# Designing a minibinder against the Deinococcus terminase small subunit

The target is the terminase small subunit from Deinococcus.

Target sequence: MARTDWGAVRLDFIHDPEKATLKQFCGKRKISYSTASKRSAREDWEAERQTHWQKVERAATEQVAEMQVGVTARDVAQKLSQIQAMKMNALKYAGGLDGADVAYEKPHEAVAAYERLEKLERLILGESTEHIRVDDARQMVSAVIQVIRDEVRDHDTLERITARLISLGPPGGGSADAHRALPN

Starting binder sequence: MSIRERVRALIEQGRPPSRAVFEVLVELGGKLSPEEKRELAEIIEEIEERWEEVLSDPEKRREFFGQ

Every structure and effect described here comes from computational prediction rather than measurement.

## 1. Ile47 to Asn

Mutating binder Ile47 to Asn greatly weakens predicted binding. Ile47, in helix 3, rests against target Met88, and with Asn there the model cannot place the binder reliably. A polar amide is probably a poor partner for the greasy methionine side chain. The starting design remains the current lead.

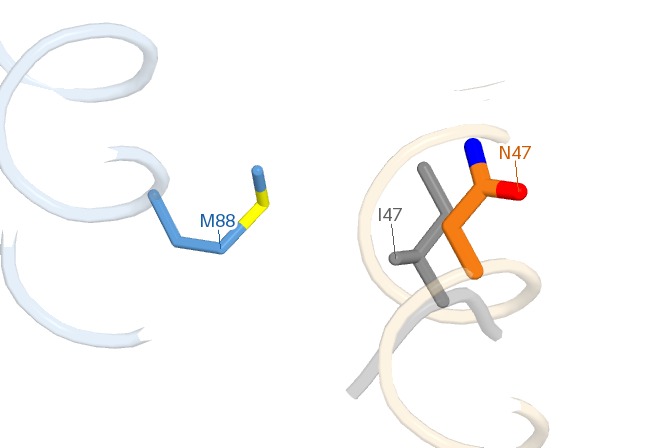
Binder Ile47 to Asn beside target Met88, with the old side chain gray, the new one orange and target residues blue. Dashes in these pictures mark polar contacts in a single prediction; the discussion ignores those that don't recur across predictions.

## 2. Glu48 to Tyr

With Glu48 changed to Tyr, binding is expected to fall far below that of the current lead. Glu48, also in helix 3, touches target Met88 and forms a salt bridge with target Lys92. The variant has no dependable pose, so the cause is uncertain: Tyr removes the charge, but its large ring may also crowd the target. Glu48 stays.

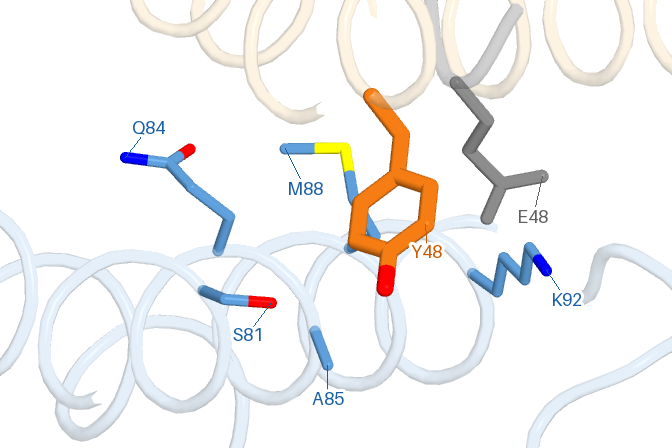
Glu48 to Tyr, with target Gln84, Met88 and Lys92.

## 3. Trp51 to Phe

Versus the current lead, the Trp51 to Phe variant is predicted to bind better. Trp51, in helix 3, lies against target Leu80 and Gln84, and Phe keeps both contacts while adding target Ser81. Binder Phe65 also trades target Leu80 for Glu121. The smaller ring seems to sit more comfortably against this target helix, and the variant becomes the current lead.

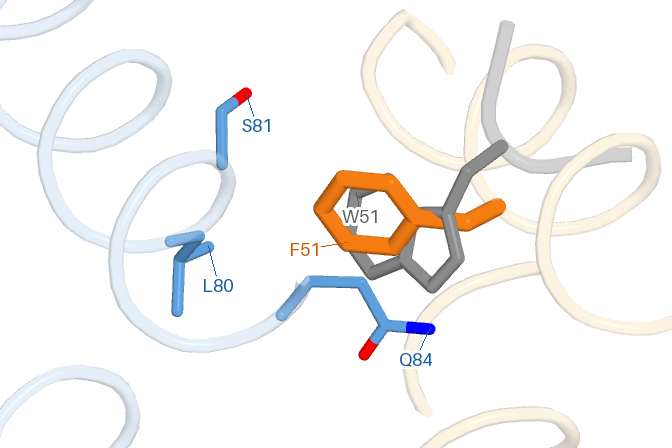
Trp51 to Phe, with target Leu80, Ser81 and Gln84.

## 4. Leu25 to Ile and Leu32 to Phe

Changing Leu25 to Ile and Leu32 to Phe strengthens modelled binding. In helix 2, Ile25 keeps the contact with target Leu91 and extends to Ala94 and Gly95. In the following loop, Phe32 settles onto target Gly95, which Leu32 only grazes. Glycine leaves the backbone exposed, a plausible resting place for a flat ring. Either mutation could supply the gain, and both are carried forward.

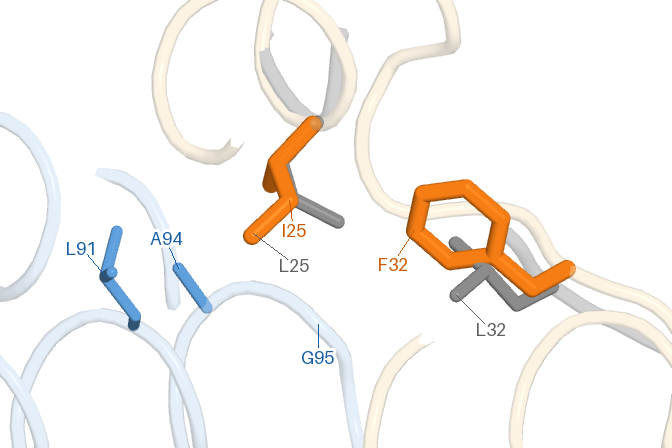
Leu25 to Ile and Leu32 to Phe, with target Leu91, Ala94 and Gly95.

## 5. Ile44 to Leu and Phe51 to Leu

The predicted consequence of Ile44 to Leu with Phe51 to Leu is weaker binding. Leu44 still meets target Leu91 and Lys92 but loses Met88, while Leu51 retains target Gln84 and lets go of Leu80 and Ser81. Binder Leu55 picks up those last two residues, apparently without making up the loss. Both helix 3 positions remain hydrophobic, which suggests that shape matters too. Neither mutation is kept.

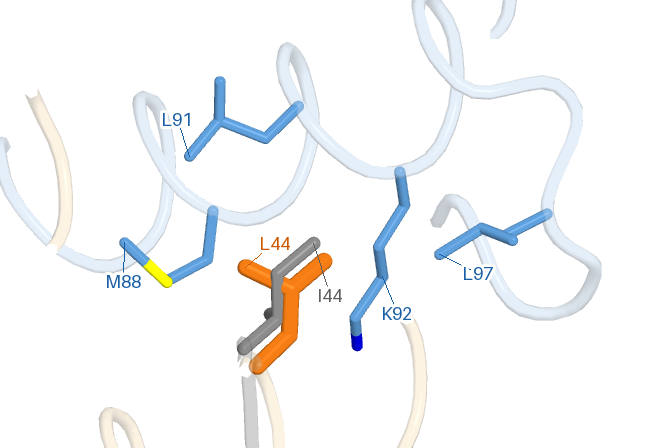
Ile44 to Leu, with target Met88, Leu91, Lys92 and Leu97.

## 6. Gln67 to Ile

Once Gln67 becomes Ile, binding is expected to stay about level with the current lead. The binder's last residue moves from target Leu125 and Glu127 to the nonpolar Val76 and Ala77. Elsewhere, binder Pro17 and Leu55 gain contacts while Phe51, Phe64 and Phe65 lose some. The exchanges appear to cancel, and Gln67 is retained.

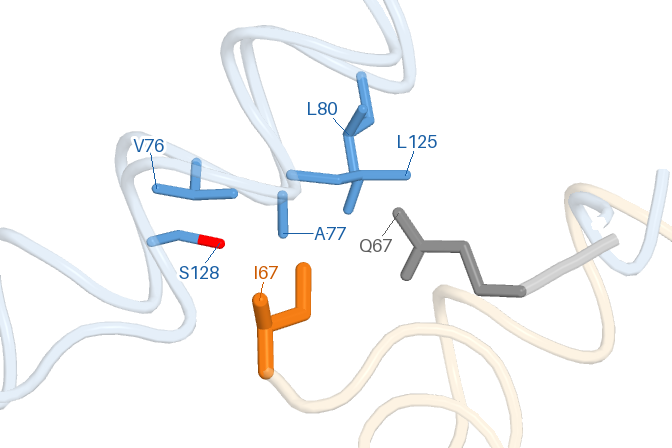
Gln67 to Ile, with target Val76, Ala77 and Leu125 and the old binder laid onto the new pose.

## 7. Phe22 to Tyr and Leu40 to Glu

Versus the current lead, the variant with Phe22 to Tyr and Leu40 to Glu is predicted to bind much worse. Phe22, in helix 2, nestles among target Leu91, Val111, Tyr114 and Glu115, and Leu40, in helix 3, meets target Leu97. No trustworthy pose emerges for the variant. Burying a hydroxyl at the first site or a charge at the second could be costly, and both mutations are dropped.

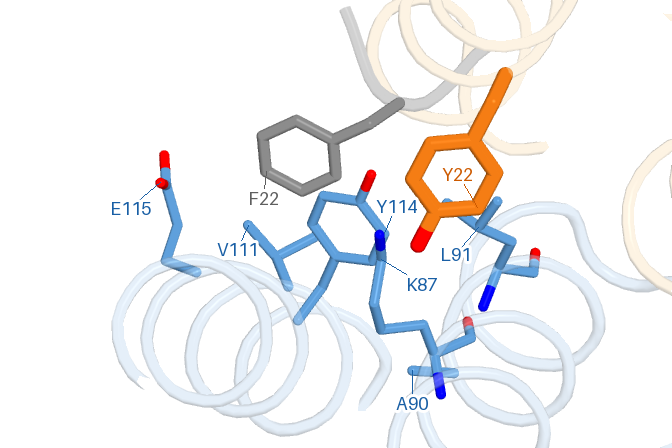
Phe22 to Tyr laid onto the earlier design's pose, with target Leu91, Val111, Tyr114 and Glu115.

## 8. Ser18 to Thr, Arg19 to Lys, Ile25 to Leu and Ile47 to Arg

Combining Ser18 to Thr, Arg19 to Lys, Ile25 to Leu and Ile47 to Arg sharply weakens predicted binding. In the current lead's helix 2, Ser18 hydrogen-bonds to target Lys87 and Tyr114, and Arg19 forms salt bridges with target Glu115 and Glu118. The variant's placement is too uncertain to show what survives. Three changes are conservative, so the charged Arg47 facing target Met88 is a natural suspect, echoing variant 1, but it is not isolated. All four are discarded.

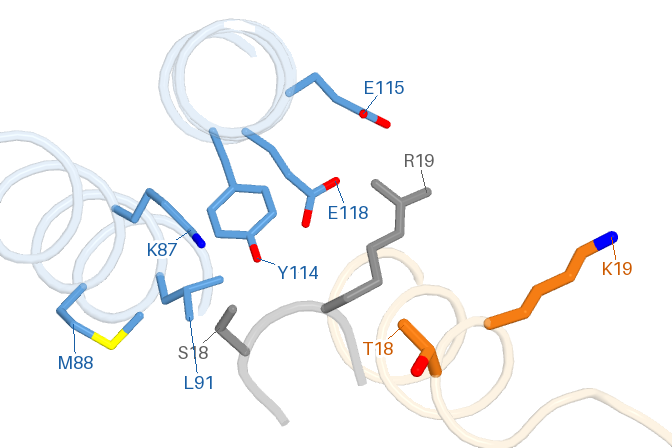
Ser18 to Thr and Arg19 to Lys laid onto the earlier design's pose, with target Lys87, Tyr114, Glu115 and Glu118.

## 9. Phe32 to Ile and Gln67 to Asp

Phe32 to Ile together with Gln67 to Asp results in weaker computed binding. Ile32 still touches target Gly95, but Asp67 gives up target Leu125 and Glu127 and finds no stable partner, perhaps repelled by the glutamate. Binder Leu40 also loses target Leu97, and binder Ile44 loses target Leu91. Either mutation could be responsible, and the current lead stands.

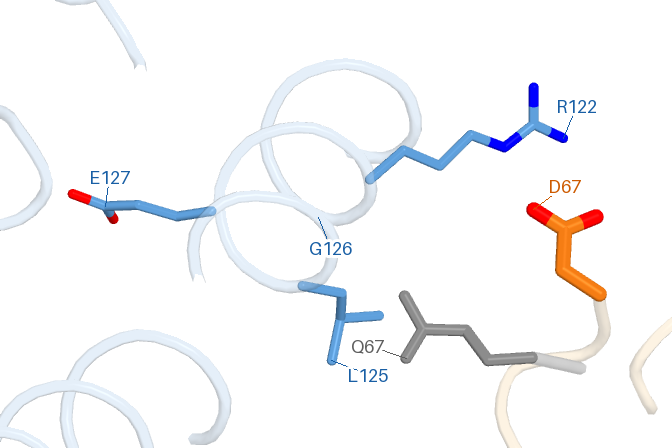
Gln67 to Asp, with target Arg122, Leu125 and Glu127.

## 10. Ser56 to Asn

With Ser56 changed to Asn, binding is expected to remain about the same. Neither side chain at this helix 3 position makes lasting contact with the target, so swapping one small polar group for another probably goes unnoticed at the interface. Ser56 stays.

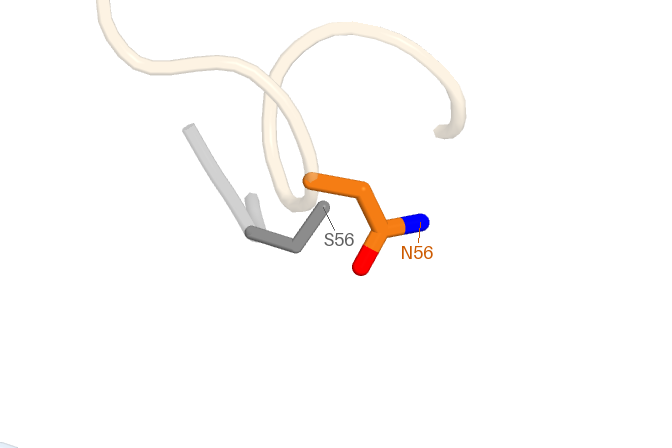
Ser56 to Asn, with no target residue close enough to draw.

## 11. Arg19 to Met, Ile44 to Leu, Arg61 to Leu and Gln67 to Lys

Against the current lead, the variant with Arg19 to Met, Ile44 to Leu, Arg61 to Leu and Gln67 to Lys is predicted to bind far worse. Met19 keeps the backbone hydrogen bond to target Tyr114 and touches Glu118, but cannot form salt bridges. Leu44 again loses target Met88, Lys67 comes away from the target, and position 61, in helix 4, stays out of contact. Binder Ser18 also loses its side-chain hydrogen bonds. The missing salt bridges are a plausible cause among several, and nothing is kept.

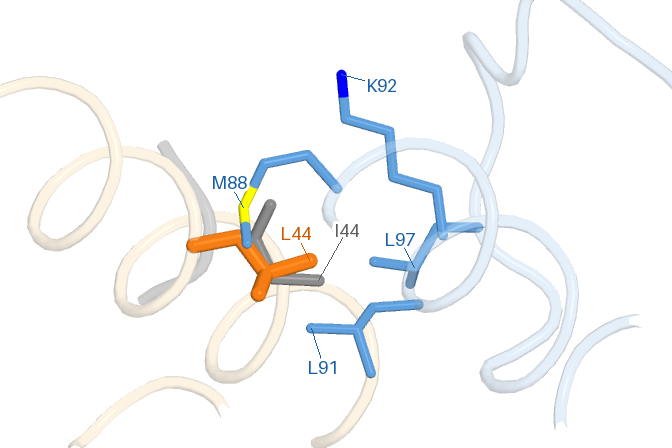
Ile44 to Leu, with target Met88, Leu91, Lys92 and Leu97.

## 12. Ile43 to Val, Glu48 to Gln, Leu55 to Met and Gln67 to Ile

Introducing Ile43 to Val, Glu48 to Gln, Leu55 to Met and Gln67 to Ile strengthens predicted binding. The pose shifts. Gln48 exchanges target Met88 and the Lys92 salt bridge for a hydrogen bond to Gln84. The longer, flexible Met55 lies against target Ala77 and Leu80, where Leu55 only brushed Ala77 and Ser81. Ile67 reaches target Val76 and Ala77, while position 43 remains away from the target.

Binder Pro17 now meets Pro183 and Asn184 at the target's C-terminus, and binder Ser18 rests against target Tyr114, giving up its side-chain hydrogen bonds to that residue and Lys87. Since Ile67 alone is neutral in variant 6, the gain probably needs at least one of the other mutations. The salt bridge at position 48 looks dispensable here, which points toward bulk as the problem in variant 2. All four mutations enter the current lead.

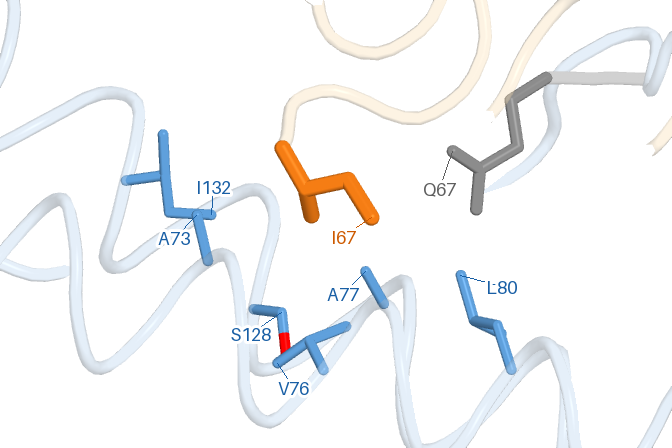
Gln67 to Ile, with target Val76, Ala77 and Leu80 and the old binder laid onto the new pose.

## 13. Phe51 to Gln

Mutating Phe51 to Gln leads to weaker modelled binding. Phe51 now spans target Leu80, Ser81, Gln84 and Asn184, whereas Gln51 touches only Gln84 and Met88. Binder Ser18 regains its earlier hydrogen bonds, but it and Pro17 lose contacts with target Asn184. Together with variants 3 and 5, this suggests that a single aromatic ring fits the site well. Phe51 stays.

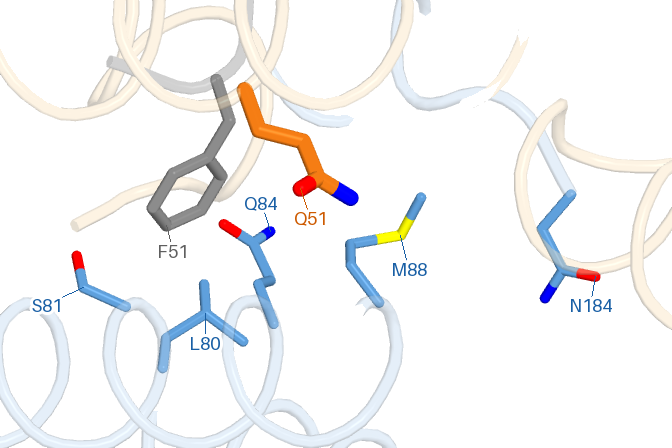
Phe51 to Gln, with target Leu80, Ser81, Gln84, Met88 and Asn184.

## 14. Leu40 to Tyr

When Leu40 becomes Tyr, binding is expected to decrease relative to the current lead. Tyr40 keeps target Leu97, adds Leu91 and Gly95, and hydrogen-bonds to the Leu91 backbone. Meanwhile, binder Ile25 loses target Gly95, and binder Ile47 loses target Asn184. The contacts alone do not explain the decline, though the larger ring may displace well-seated neighbors. Leu40 is retained.

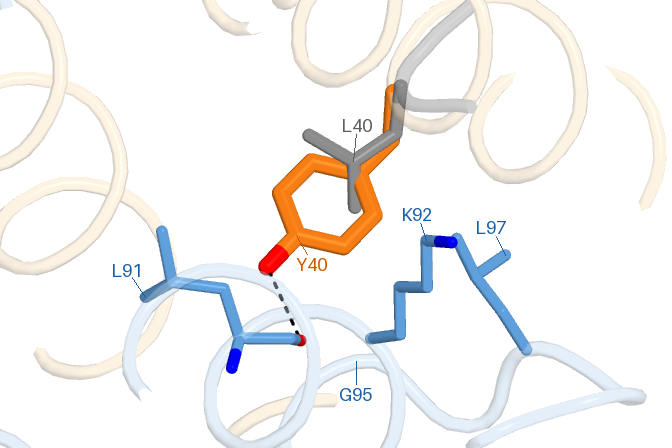
Leu40 to Tyr, with target Leu91, Gly95 and Leu97.

## 15. Arg19 to Gly and Ile25 to Ser

Compared with the current lead, the variant with Arg19 to Gly and Ile25 to Ser is predicted to bind much worse. Gly19 preserves the backbone hydrogen bond to target Tyr114 but has no side chain to pair with Glu115 and Glu118. Ser25 no longer holds target Leu91, Ala94 or Gly95, and binder Ser18 loses its bonds to target Asn184. Helix 2 thus gives up both charge pairing and nonpolar packing, and glycine may destabilize it as well. Neither mutation is kept.

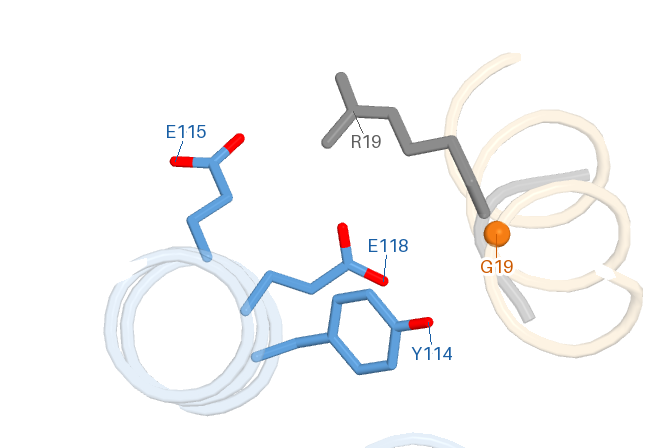
Arg19 to Gly, with target Tyr114, Glu115 and Glu118.

## 16. Leu28 to Arg

Changing Leu28 to Arg leaves predicted binding essentially as it is. This helix 2 position has no persistent target contact with either residue, which probably explains why it tolerates a new charge. The current lead keeps Leu28.

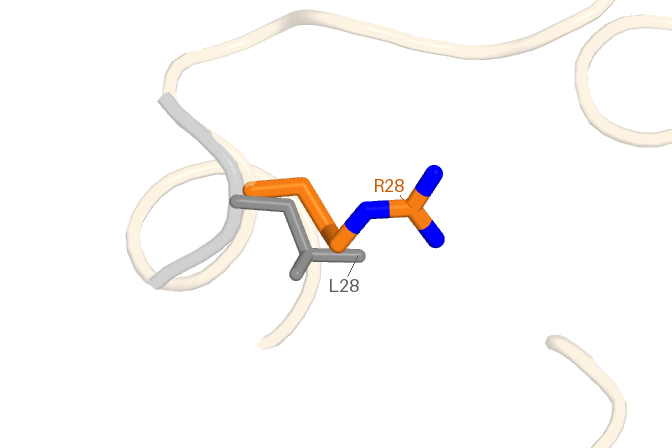
Leu28 to Arg, with no target residue near enough to show.

## 17. Pro17 to Leu, Val26 to Ile, Met55 to Ser and Phe64 to Leu

The computed effect of Pro17 to Leu, Val26 to Ile, Met55 to Ser and Phe64 to Leu is much weaker binding. Ile26 maintains the contact with target Val111, but the other three positions disengage. Leu17 loses target Pro183 and Asn184, Leu64 loses Pro183, and the short, polar Ser55 loses Ala77 and Leu80. The proline and phenylalanine rings may help cradle the target's tail, although their contribution cannot be separated from that of Met55. The set is discarded.

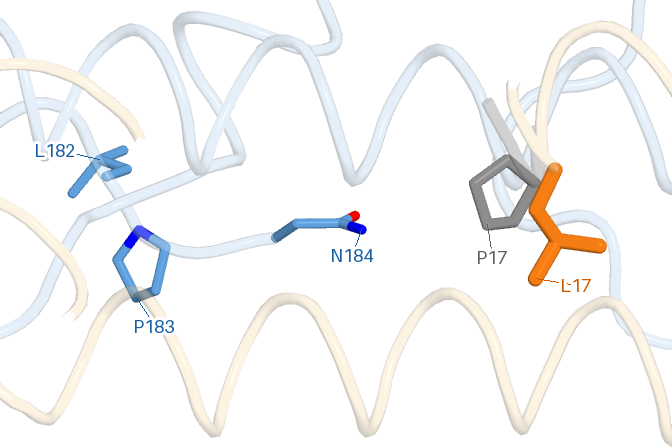
Pro17 to Leu, with target Leu182, Pro183 and Asn184.

## 18. Pro16 to Glu and Phe32 to Thr

With Pro16 to Glu and Phe32 to Thr, binding is expected to drop below that of the current lead. Both positions lie in loops. Pro16 rests on target Leu182, whereas Glu16 brings a negative charge close to target Glu118, and the smaller Thr32 only skims target Gly95. Binder Pro17 also releases the target's tail. Repulsion and reduced packing may both contribute, and neither mutation is adopted.

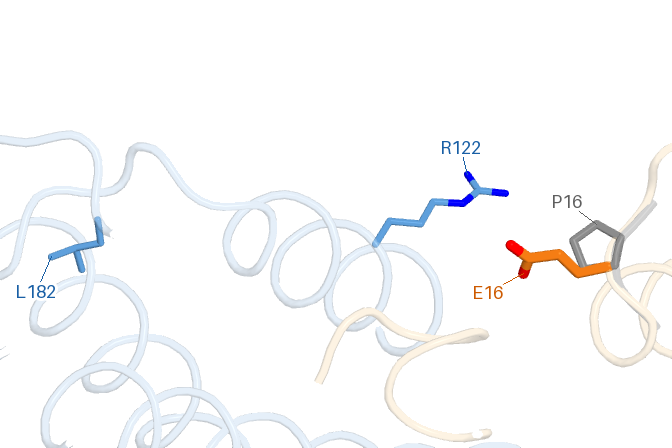
Pro16 to Glu, with target Arg122 and Leu182.

## The final design

Variant 12 is the best overall, with a confidently modelled interface and much stronger predicted binding than the starting design. It carries Leu25 to Ile, Leu32 to Phe, Ile43 to Val, Glu48 to Gln, Trp51 to Phe, Leu55 to Met and Gln67 to Ile.

Final binder sequence: MSIRERVRALIEQGRPPSRAVFEVIVELGGKFSPEEKRELAEVIEEIQERFEEVMSDPEKRREFFGI

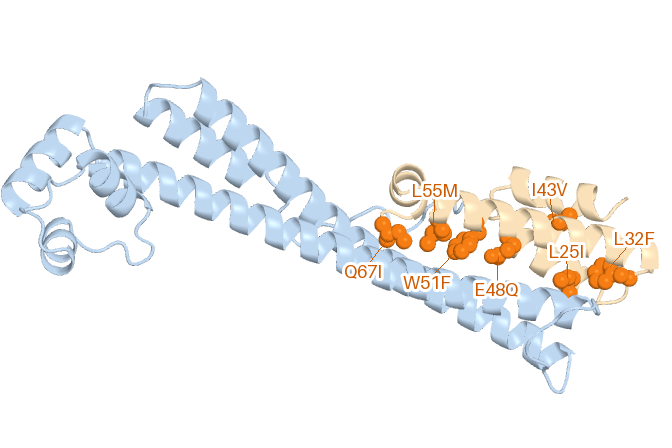
The final complex, with the target pale blue, the binder pale orange and side chains that differ from the start as orange spheres.

## What this target wants from a binder

The predictions favor closely fitted nonpolar side chains along the target surface from Val76 to Leu97. Single mutations give the clearest evidence, preferring binder Phe51 over Trp or Gln, Ile47 over Asn, and Leu40 over Tyr. Combined mutations and contacts also support binder Phe22 and Ile25 around target Leu91, Phe32 on Gly95, Ile44 on Met88, and Met55 on Ala77 and Leu80.

Among polar contacts, the models favor binder Arg19 facing target Glu115 and Glu118, though it is never changed alone, and accept Glu or Gln at binder position 48. The target's C-terminal tail is held by binder Pro16, Pro17, Ser18, Phe64 and Phe65. Binder positions 28 and 56 make no steady contact and tolerate the changes tried.

The predictions argue against polar or charged replacements in the nonpolar patches, against bulky rings at binder positions 40 and 48, and, more tentatively, against acidic residues near target Glu118 or Glu127. They favor a side chain that fits alongside its neighbors over one that merely adds contacts.